# Fitting an antibody to a bacterial PqqD family protein

The binder covers a surface where strands meet helices on a bacterial HPr-rel-A system PqqD family protein. The strands offer exposed backbone and aromatic rings, while the helices frame a nonpolar patch bordered by charges.

Target sequence: METPQKLRDLAISESGFLFDPHTGATFTTNSVGMAILEGLREGISKQELVDRLHERFDVRGDDVVRDLGDFVHLLQRNDLVPHDFDLV

Starting antibody Fv: VH: QVQLVQSGAEVKKPGASVKVSCKASGYTYDSPAVNWVRQATGQGLEWMGGMYPGDGRTGYAQKFQGRVTMTTNTAISTAYMELSSLRSEDTAVYYCVREGGDGSRYLSIFILEPWGQGTLVTVSS VL: QSVLTQPPSASGTPGQRVTISCSGSSSKFGLFSYSWYQQLPGTAPKLLIYSNNKRLSGVPDRFSGSKSGTSASLAIGGLQSEDEADYYCAADYYFGIIFIVFGGGTRLTVL

In silico complex, binder last:
């Protein structure tokens, strides 16, 4: 699975700040969001990412799949992944 | 929806301190990150600083370094800004404003929305 | 002193397009993210534009933002009487934590 270049270029702090050096845009995240970003950078499948999140965090239920969709949509809207990026 | 409700107007003498509160409701993950911005009458906006999510770290504008302290009580979703050694030029409306807001449960763009209603602090002899 | 310079006033007539500039005082502003706020008299500011050119949900598409080098611009097309307000640019930057600076503000009058 191909990892988008802009995701690799994000500067991530331990405090949960993300910085896009191309635009100056700044984001905030949490431990779950950092795990999602790491999985995306690794190029793992959607199901593998879902399984990882369920194993590491108390996020059981259908909400995880919806939250991943919202997460990817935010990345697309902010040009951090291609508009046609799909997590398979 | 997130709402920020601030404490009421204050009148202080030069040299005193003021502590303004900002209570958040309807907020998102972890704890609300809040920034503080002030505006003297007929003047522009001036960022004072903020307390950032995740580690409680603060960042203050250089102008206020040493005079401002920003804290939170997460149990009651309330942020505080305390400004000491007040002077007449500290007369202003003080706003709290939430950091983040357009995002998902796990990721938000850094923006300042929404704003509290403002707290007038008057410093006079 | 503000390190982001805005004209103190601007004006236009209903239906026209008005632009408000915001100039950074040093080359560092080329790396910063710009935002724009509207403040109606007697009210708290309201965010319009973030990340240079992204509209906040609910903001009409006649508001647009752009960035060129160390400068930012807010454009208001199809000007309406309710657009009469003060407008502030802001720049944010990451240096261990996030810092924010506001421009001096522009009073827009709709004639």
């Amino acid at each position: 699975m191909e990892t988008p270049q802009k995701l690799r270029d994000l500067a991530i702090s331990e405090s949960g700040f993300l910085f896009d050096p191309h635009t100056g845009a700044t984001f905030t995240t949490n431990s779950v969001g950092m795990a999602i970003l790491e999985g995306l950078r690794e190029g793992i499948s959607k199901q593998e990412l879902v399984d990882r999140l369920h194993e590491r965090f108390d996020v059981r239920g259908d909400d995880v799949v919806r939250d991943l969709g919202d997460f990817v949509h935010l990345l697309q809207r902010n040009d951090l992944v291609p508009h046609d990026f799909d997590l398979v | 929806q997130v709402q920020l409700v601030q404490s009421g107007a204050e009148v202080k003498k030069p040299g005193a301190s003021v502590k303004v509160s900002c209570k958040a409701s309807g907020y998102t993950y972890d704890s609300p990150a809040v920034n503080w911005v002030r505006q003297a009458t007929g003047q522009g906006l001036e960022w004072m600083g903020g307390m950032y999510p995740g580690d409680g770290r603060t960042g203050y504008a250089q102008k206020f370094q040493g005079r401002v302290t920003m804290t939170t009580n997460t149990a009651i979703s309330t942020a505080y800004m305390e400004l000491s050694s007040l002077r007449s030029e500290d007369t202003a409306v003080y706003y709290c404003v939430r950091e983040g807001g357009d995002g998902s449960r796990y990721l938000s763009i850094f923006i300042l929305e929404p704003w509290g209603q403002g707290t007038l602090v008057t410093v006079s002899s | 002193q503000s390190v982001l310079t805005q004209p103190p006033s601007a004006s236009g007539t209903p239906g026209q397009r008005v632009t408000i500039s915001c100039s950074g005082s040093s080359s560092k502003f080329g790396l910063f993210s710009y935002s724009w706020y509207q403040q109606l008299p007697g009210t708290a500011p309201k965010l319009l534009i973030y990340s240079n050119n992204k509209r906040l949900s609910g903001v009409p598409d006649r508001f647009s933002g752009s960035k060129s080098g160390t400068s930012a611009s807010l454009a208001i097309g199809g000007l309406q009487s309710e657009d009469e307000a003060d407008y502030y640019c802001a720049a944010d930057y990451y240096f261990g934590i996030i810092f924010i600076v506001f421009g001096g503000g522009t009073r827009l009058t709709v004639l």

Residues are numbered sequentially along each chain. Binder residues carry VH or VL, and all others belong to the target. Every structure and change in binding described here comes from computation, with no measurement to confirm it.

In the starting model, CDR-H3 pairs its backbone with Thr26 and Thr28 and rests its side chains against the helices. Each variant makes one swap in the template, the best design so far.

## CDR-H3 between strand and helix

Q: VH Ser104 rests against Asp70. True or false: VH S104G would outperform the template?

A: False, it is predicted to underperform. No reliable pose emerges, but glycine may leave the loop too flexible.

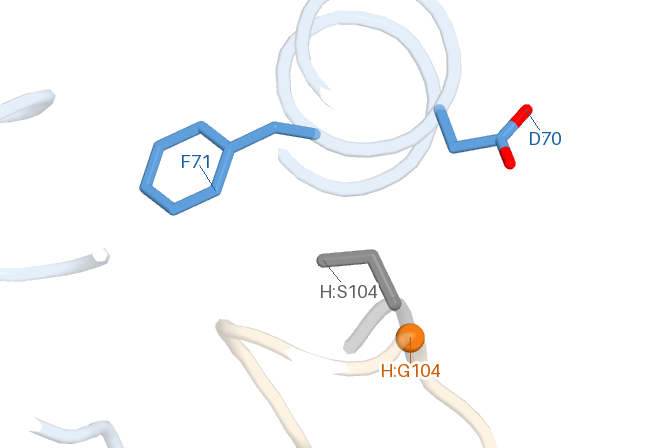
VH S104G near Asp70 and Phe71, with the old side chain gray, the new one orange and target residues blue. The close-ups each come from a single predicted structure, whose polar contacts are dashed; the text goes by what most predictions agree on, which may be fewer bonds.

Q: VH Tyr106 touches Val32, Ile36, Asp67 and Phe71 and makes a backbone hydrogen bond to Thr29. Plainly, does VH Y106L help or harm?

A: It greatly harms predicted binding, and the binder's placement becomes uncertain. Leucine probably cannot fill the space the aromatic ring spans.

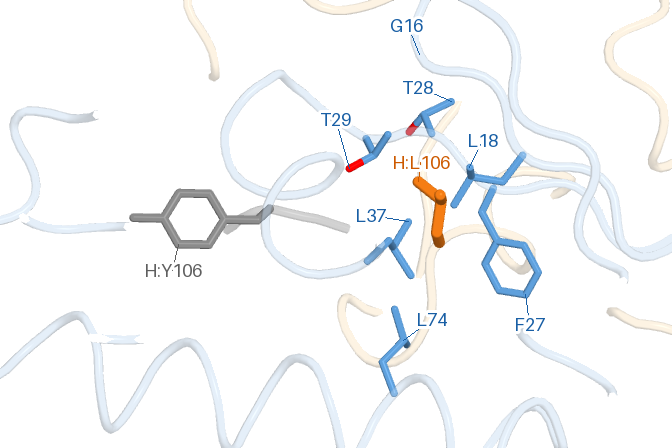
VH Y106L laid onto the template's pose, near Phe27, Thr28 and Thr29.

Q: VH Ser108 pairs backbone to backbone with Thr28. Could you tell me whether VH S108Y tends to improve or spoil binding?

A: It is expected to spoil it. There is no dependable pose to inspect, though a bulky ring might obstruct the pairing.

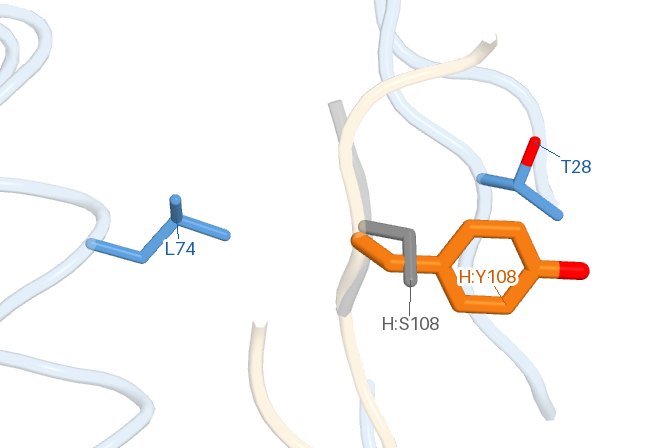
VH S108Y with Thr28 and Leu74.

Q: VH Gly103 only grazes Leu74. Does VH G103D compromise recognition of the target?

A: No, predicted recognition improves greatly, and this variant becomes the template. The aspartate lies against Leu74 and forms a salt bridge with Arg77, which VH Asp102 gives up. Elsewhere, VH Tyr29 gains a hydrogen bond to Asp70, and VL Tyr94 leaves Phe19. Added packing and a well-placed negative charge may together steady the loop.

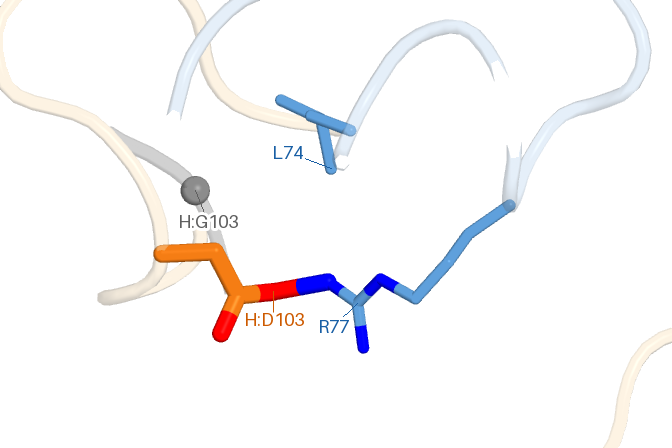
VH G103D beside Leu74 and Arg77.

Q: VH Ser104 still contacts Asp70. What does VH S104L do to binding?

A: It severely impairs modelled binding and yields no trustworthy pose. Since glycine also lost ground, a small polar side chain seems to suit this spot beside a carboxylate.

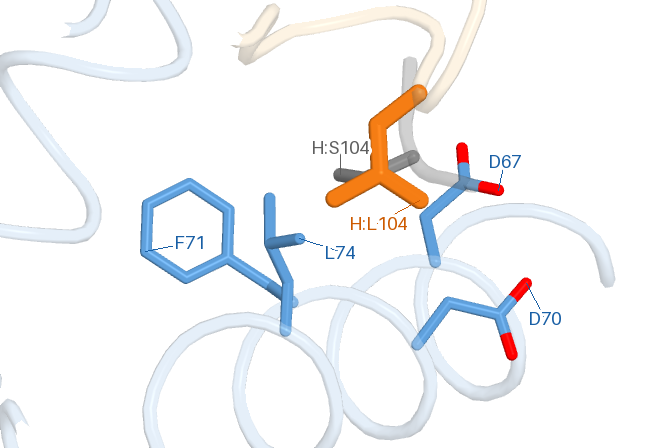
VH S104L among Asp67, Asp70, Phe71 and Leu74.

Q: VH Asp103 touches Leu74 and pairs with Arg77. True or false: VH D103W would outperform the template?

A: False, it is predicted to fall far behind. Its contacts are uncertain, but tryptophan removes the charge and may be too large here.

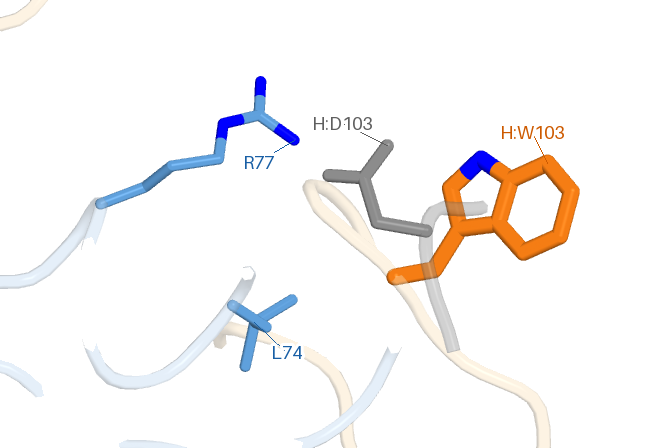
VH D103W with Leu74 and Arg77.

Q: VH Tyr106 lies among Val32, Ile36, Asp67 and Phe71. Does VH Y106N help or harm?

A: It harms computed binding badly, leaving no settled pose. A short polar amide is probably a poor match for these mostly nonpolar neighbours.

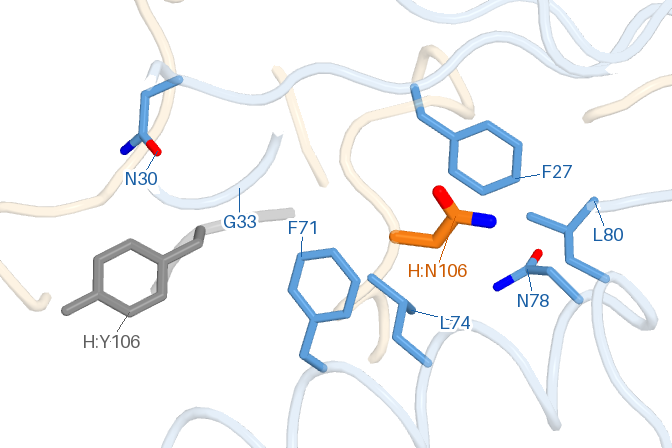
VH Y106N laid onto the template's pose, near Asn30, Gly33 and Phe71.

Q: VH Ser108 holds the backbone of Thr28. Would you expect VH S108M to improve or spoil binding?

A: The prediction is that it spoils it severely. The binder adopts a different pose, with methionine against Val32 and Phe71 and a backbone hydrogen bond to Asn30. As with tyrosine, the original arrangement may lack room for it. New contacts alone do not make a better design.

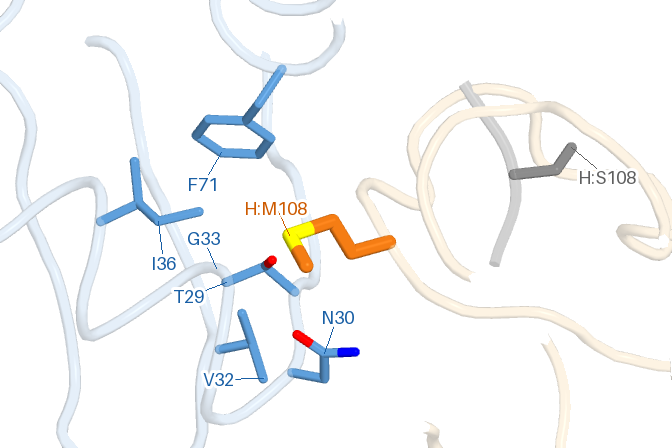
VH S108M near Asn30, Val32 and Phe71, with the old binder laid onto the new pose.

Q: At that same serine paired with Thr28, does VH S108P compromise recognition?

A: Yes, predicted recognition suffers greatly, and no clear pose results. Proline restricts the backbone and lacks an amide hydrogen. All three replacements may, in different ways, disturb the close pairing that serine allows.

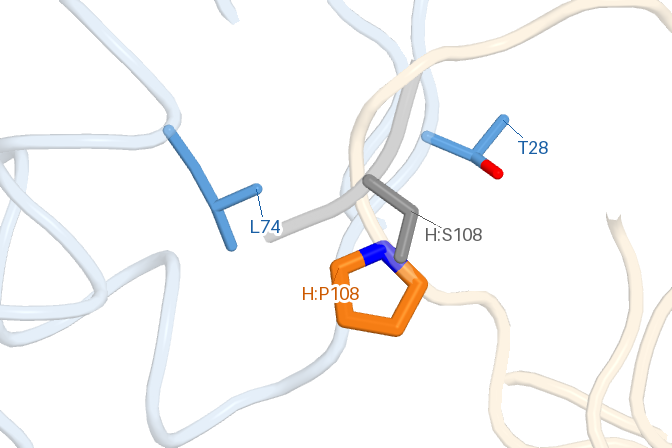
VH S108P beside Thr28 and Leu74.

Q: VH Leu107 nestles against Phe71, Leu74 and Leu75. Can you explain what VH L107Q does to binding?

A: It sharply impairs computed binding. The pose is unresolved, but burying a polar amide in this greasy patch would probably be costly.

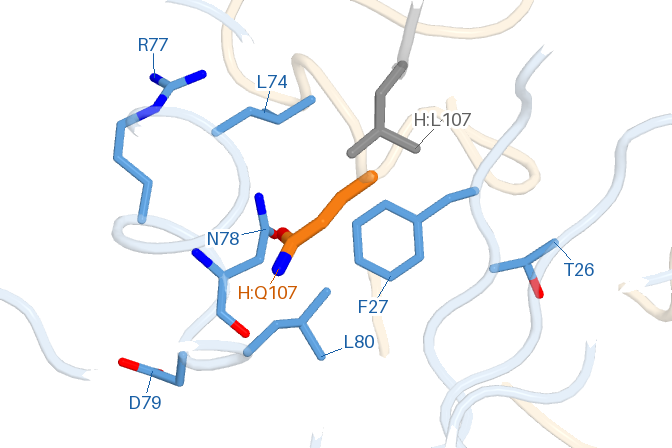
VH L107Q laid onto the template's pose, near Phe27, Leu74 and Asn78.

## CDR-L3 and CDR-H2 along the strands

Q: VL Ile97 just brushes Phe17. True or false: VL I97N would outperform the template?

A: True, it is predicted to bind better, and the swap is carried forward. The asparagine only skims Ser15, while VL Leu31 gains contact with Phe19. A polar residue may suit this lightly engaged position, although its own contacts do not explain the gain.

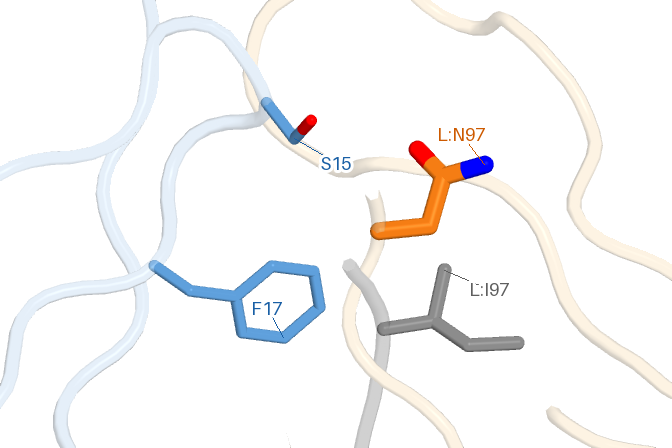
VL I97N with Ser15 and Phe17.

Q: In this template, VH Tyr52 leans on Ser15 and Phe17. Put plainly, does VH Y52F help or harm?

A: Neither, really: predicted binding is about the same, so the template keeps tyrosine. Phenylalanine retains Phe17 and loses Ser15, suggesting that the hydroxyl adds little.

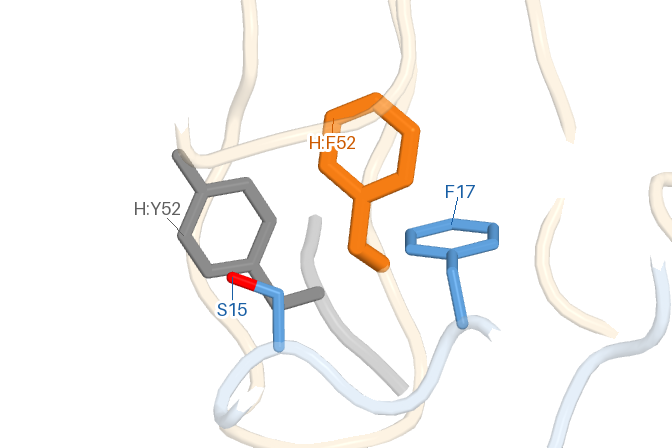
VH Y52F beside Ser15 and Phe17.

Q: VL Tyr94 now sits against Ser13. Could you say whether VL Y94F tends to improve or spoil binding?

A: It is expected to improve it, and this variant becomes the template. The ring meets Phe17 and Phe19, and VH Leu107 gains Phe27. Meanwhile, VL Ser51 loses contact with Ala25, and VL Asp92 loses its hydrogen bond to Thr26. Shedding the hydroxyl may let the ring settle among the target's aromatics.

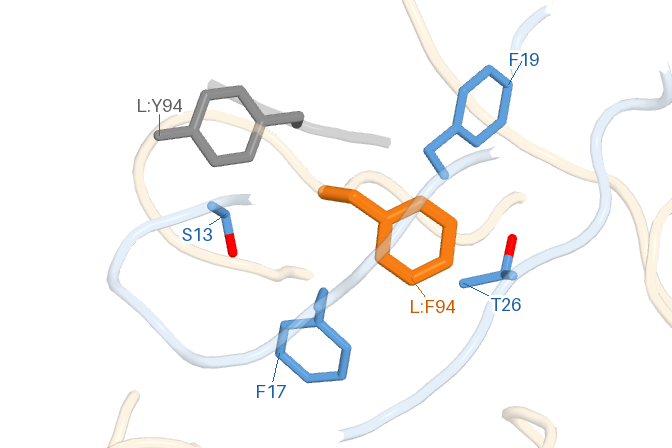
VL Y94F among Ser13, Phe17, Phe19 and Thr26.

## The nonpolar contacts of CDR-H3

Q: VH Ile109 contacts Phe27 and Leu74. Does VH I109L compromise recognition?

A: Yes, modelled recognition is badly compromised. The pose shifts, and leucine loses Phe27 and scarcely reaches Leu74. VH Glu99 also leaves Phe17, and VL Leu31 leaves Phe19. The two side chains are isomers, so the position of the branch probably matters.

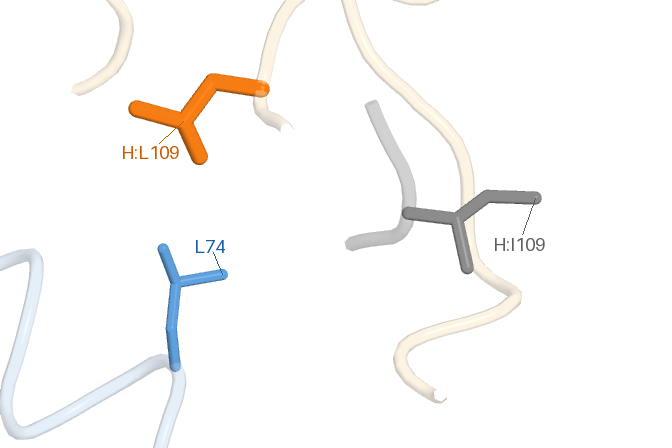
VH I109L beside Leu74, with the old binder laid onto the new pose.

Q: VH Tyr106 retains its backbone bond to Thr29 and its contacts with Val32, Ile36, Asp67 and Phe71. What does VH Y106P do to binding?

A: It greatly impairs predicted binding, with no credible pose. Like leucine and asparagine, proline lacks the aromatic ring this site seems to need, and it may also distort the backbone.

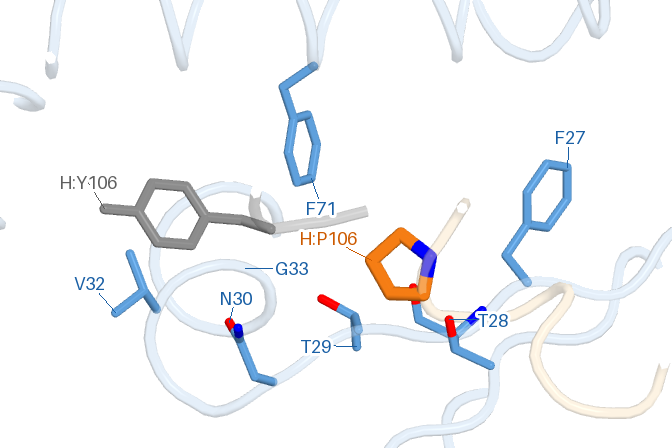
VH Y106P laid onto the template's pose, near Thr29, Val32 and Phe71.

## The interface as a whole

The best design combines VH G103D, VL I97N and VL Y94F, and is predicted to bind far better than the starting antibody.

Final sequence: VH: QVQLVQSGAEVKKPGASVKVSCKASGYTYDSPAVNWVRQATGQGLEWMGGMYPGDGRTGYAQKFQGRVTMTTNTAISTAYMELSSLRSEDTAVYYCVREGGDDSRYLSIFILEPWGQGTLVTVSS VL: QSVLTQPPSASGTPGQRVTISCSGSSSKFGLFSYSWYQQLPGTAPKLLIYSNNKRLSGVPDRFSGSKSGTSASLAIGGLQSEDEADYYCAADYFFGNIFIVFGGGTRLTVL

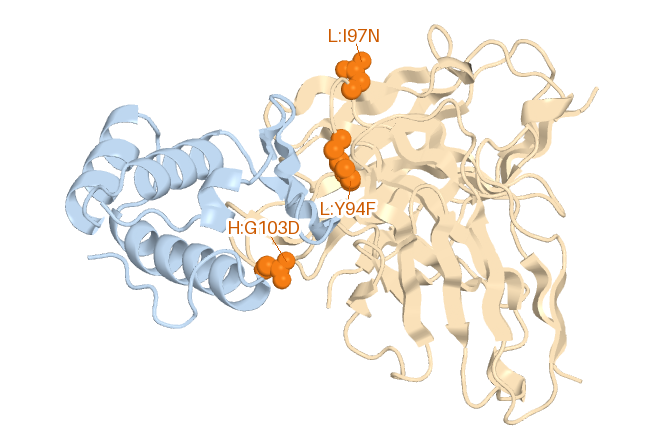
The final complex, with the target pale blue, the binder pale orange and side chains that differ from the start as orange spheres.

The predictions favor an interface anchored by CDR-H3. They prefer tyrosine at VH 106 against Val32, Ile36 and Phe71, leucine at VH 107 in the nonpolar patch, and isoleucine at VH 109 against Phe27 and Leu74. Small serines suit VH 104 and VH 108, with the backbones of VH Ser108 and VH Phe110 bonded to Thr28 and Thr26. Aspartate is favored at VH 103 beside Leu74, although its salt bridge to Arg77 does not appear in the final model.

Along the strands, the predictions favor phenylalanine at VL 94 against Phe17 and Phe19 and polar asparagine at VL 97, while accepting either tyrosine or phenylalanine at VH 52. They argue against bulk at VH 103, 104 and 108, glycine at VH 104, polar amides at VH 106 and 107, and proline at VH 106 and 108. In this closely fitted loop, even exchanging isoleucine for leucine is predicted to be costly.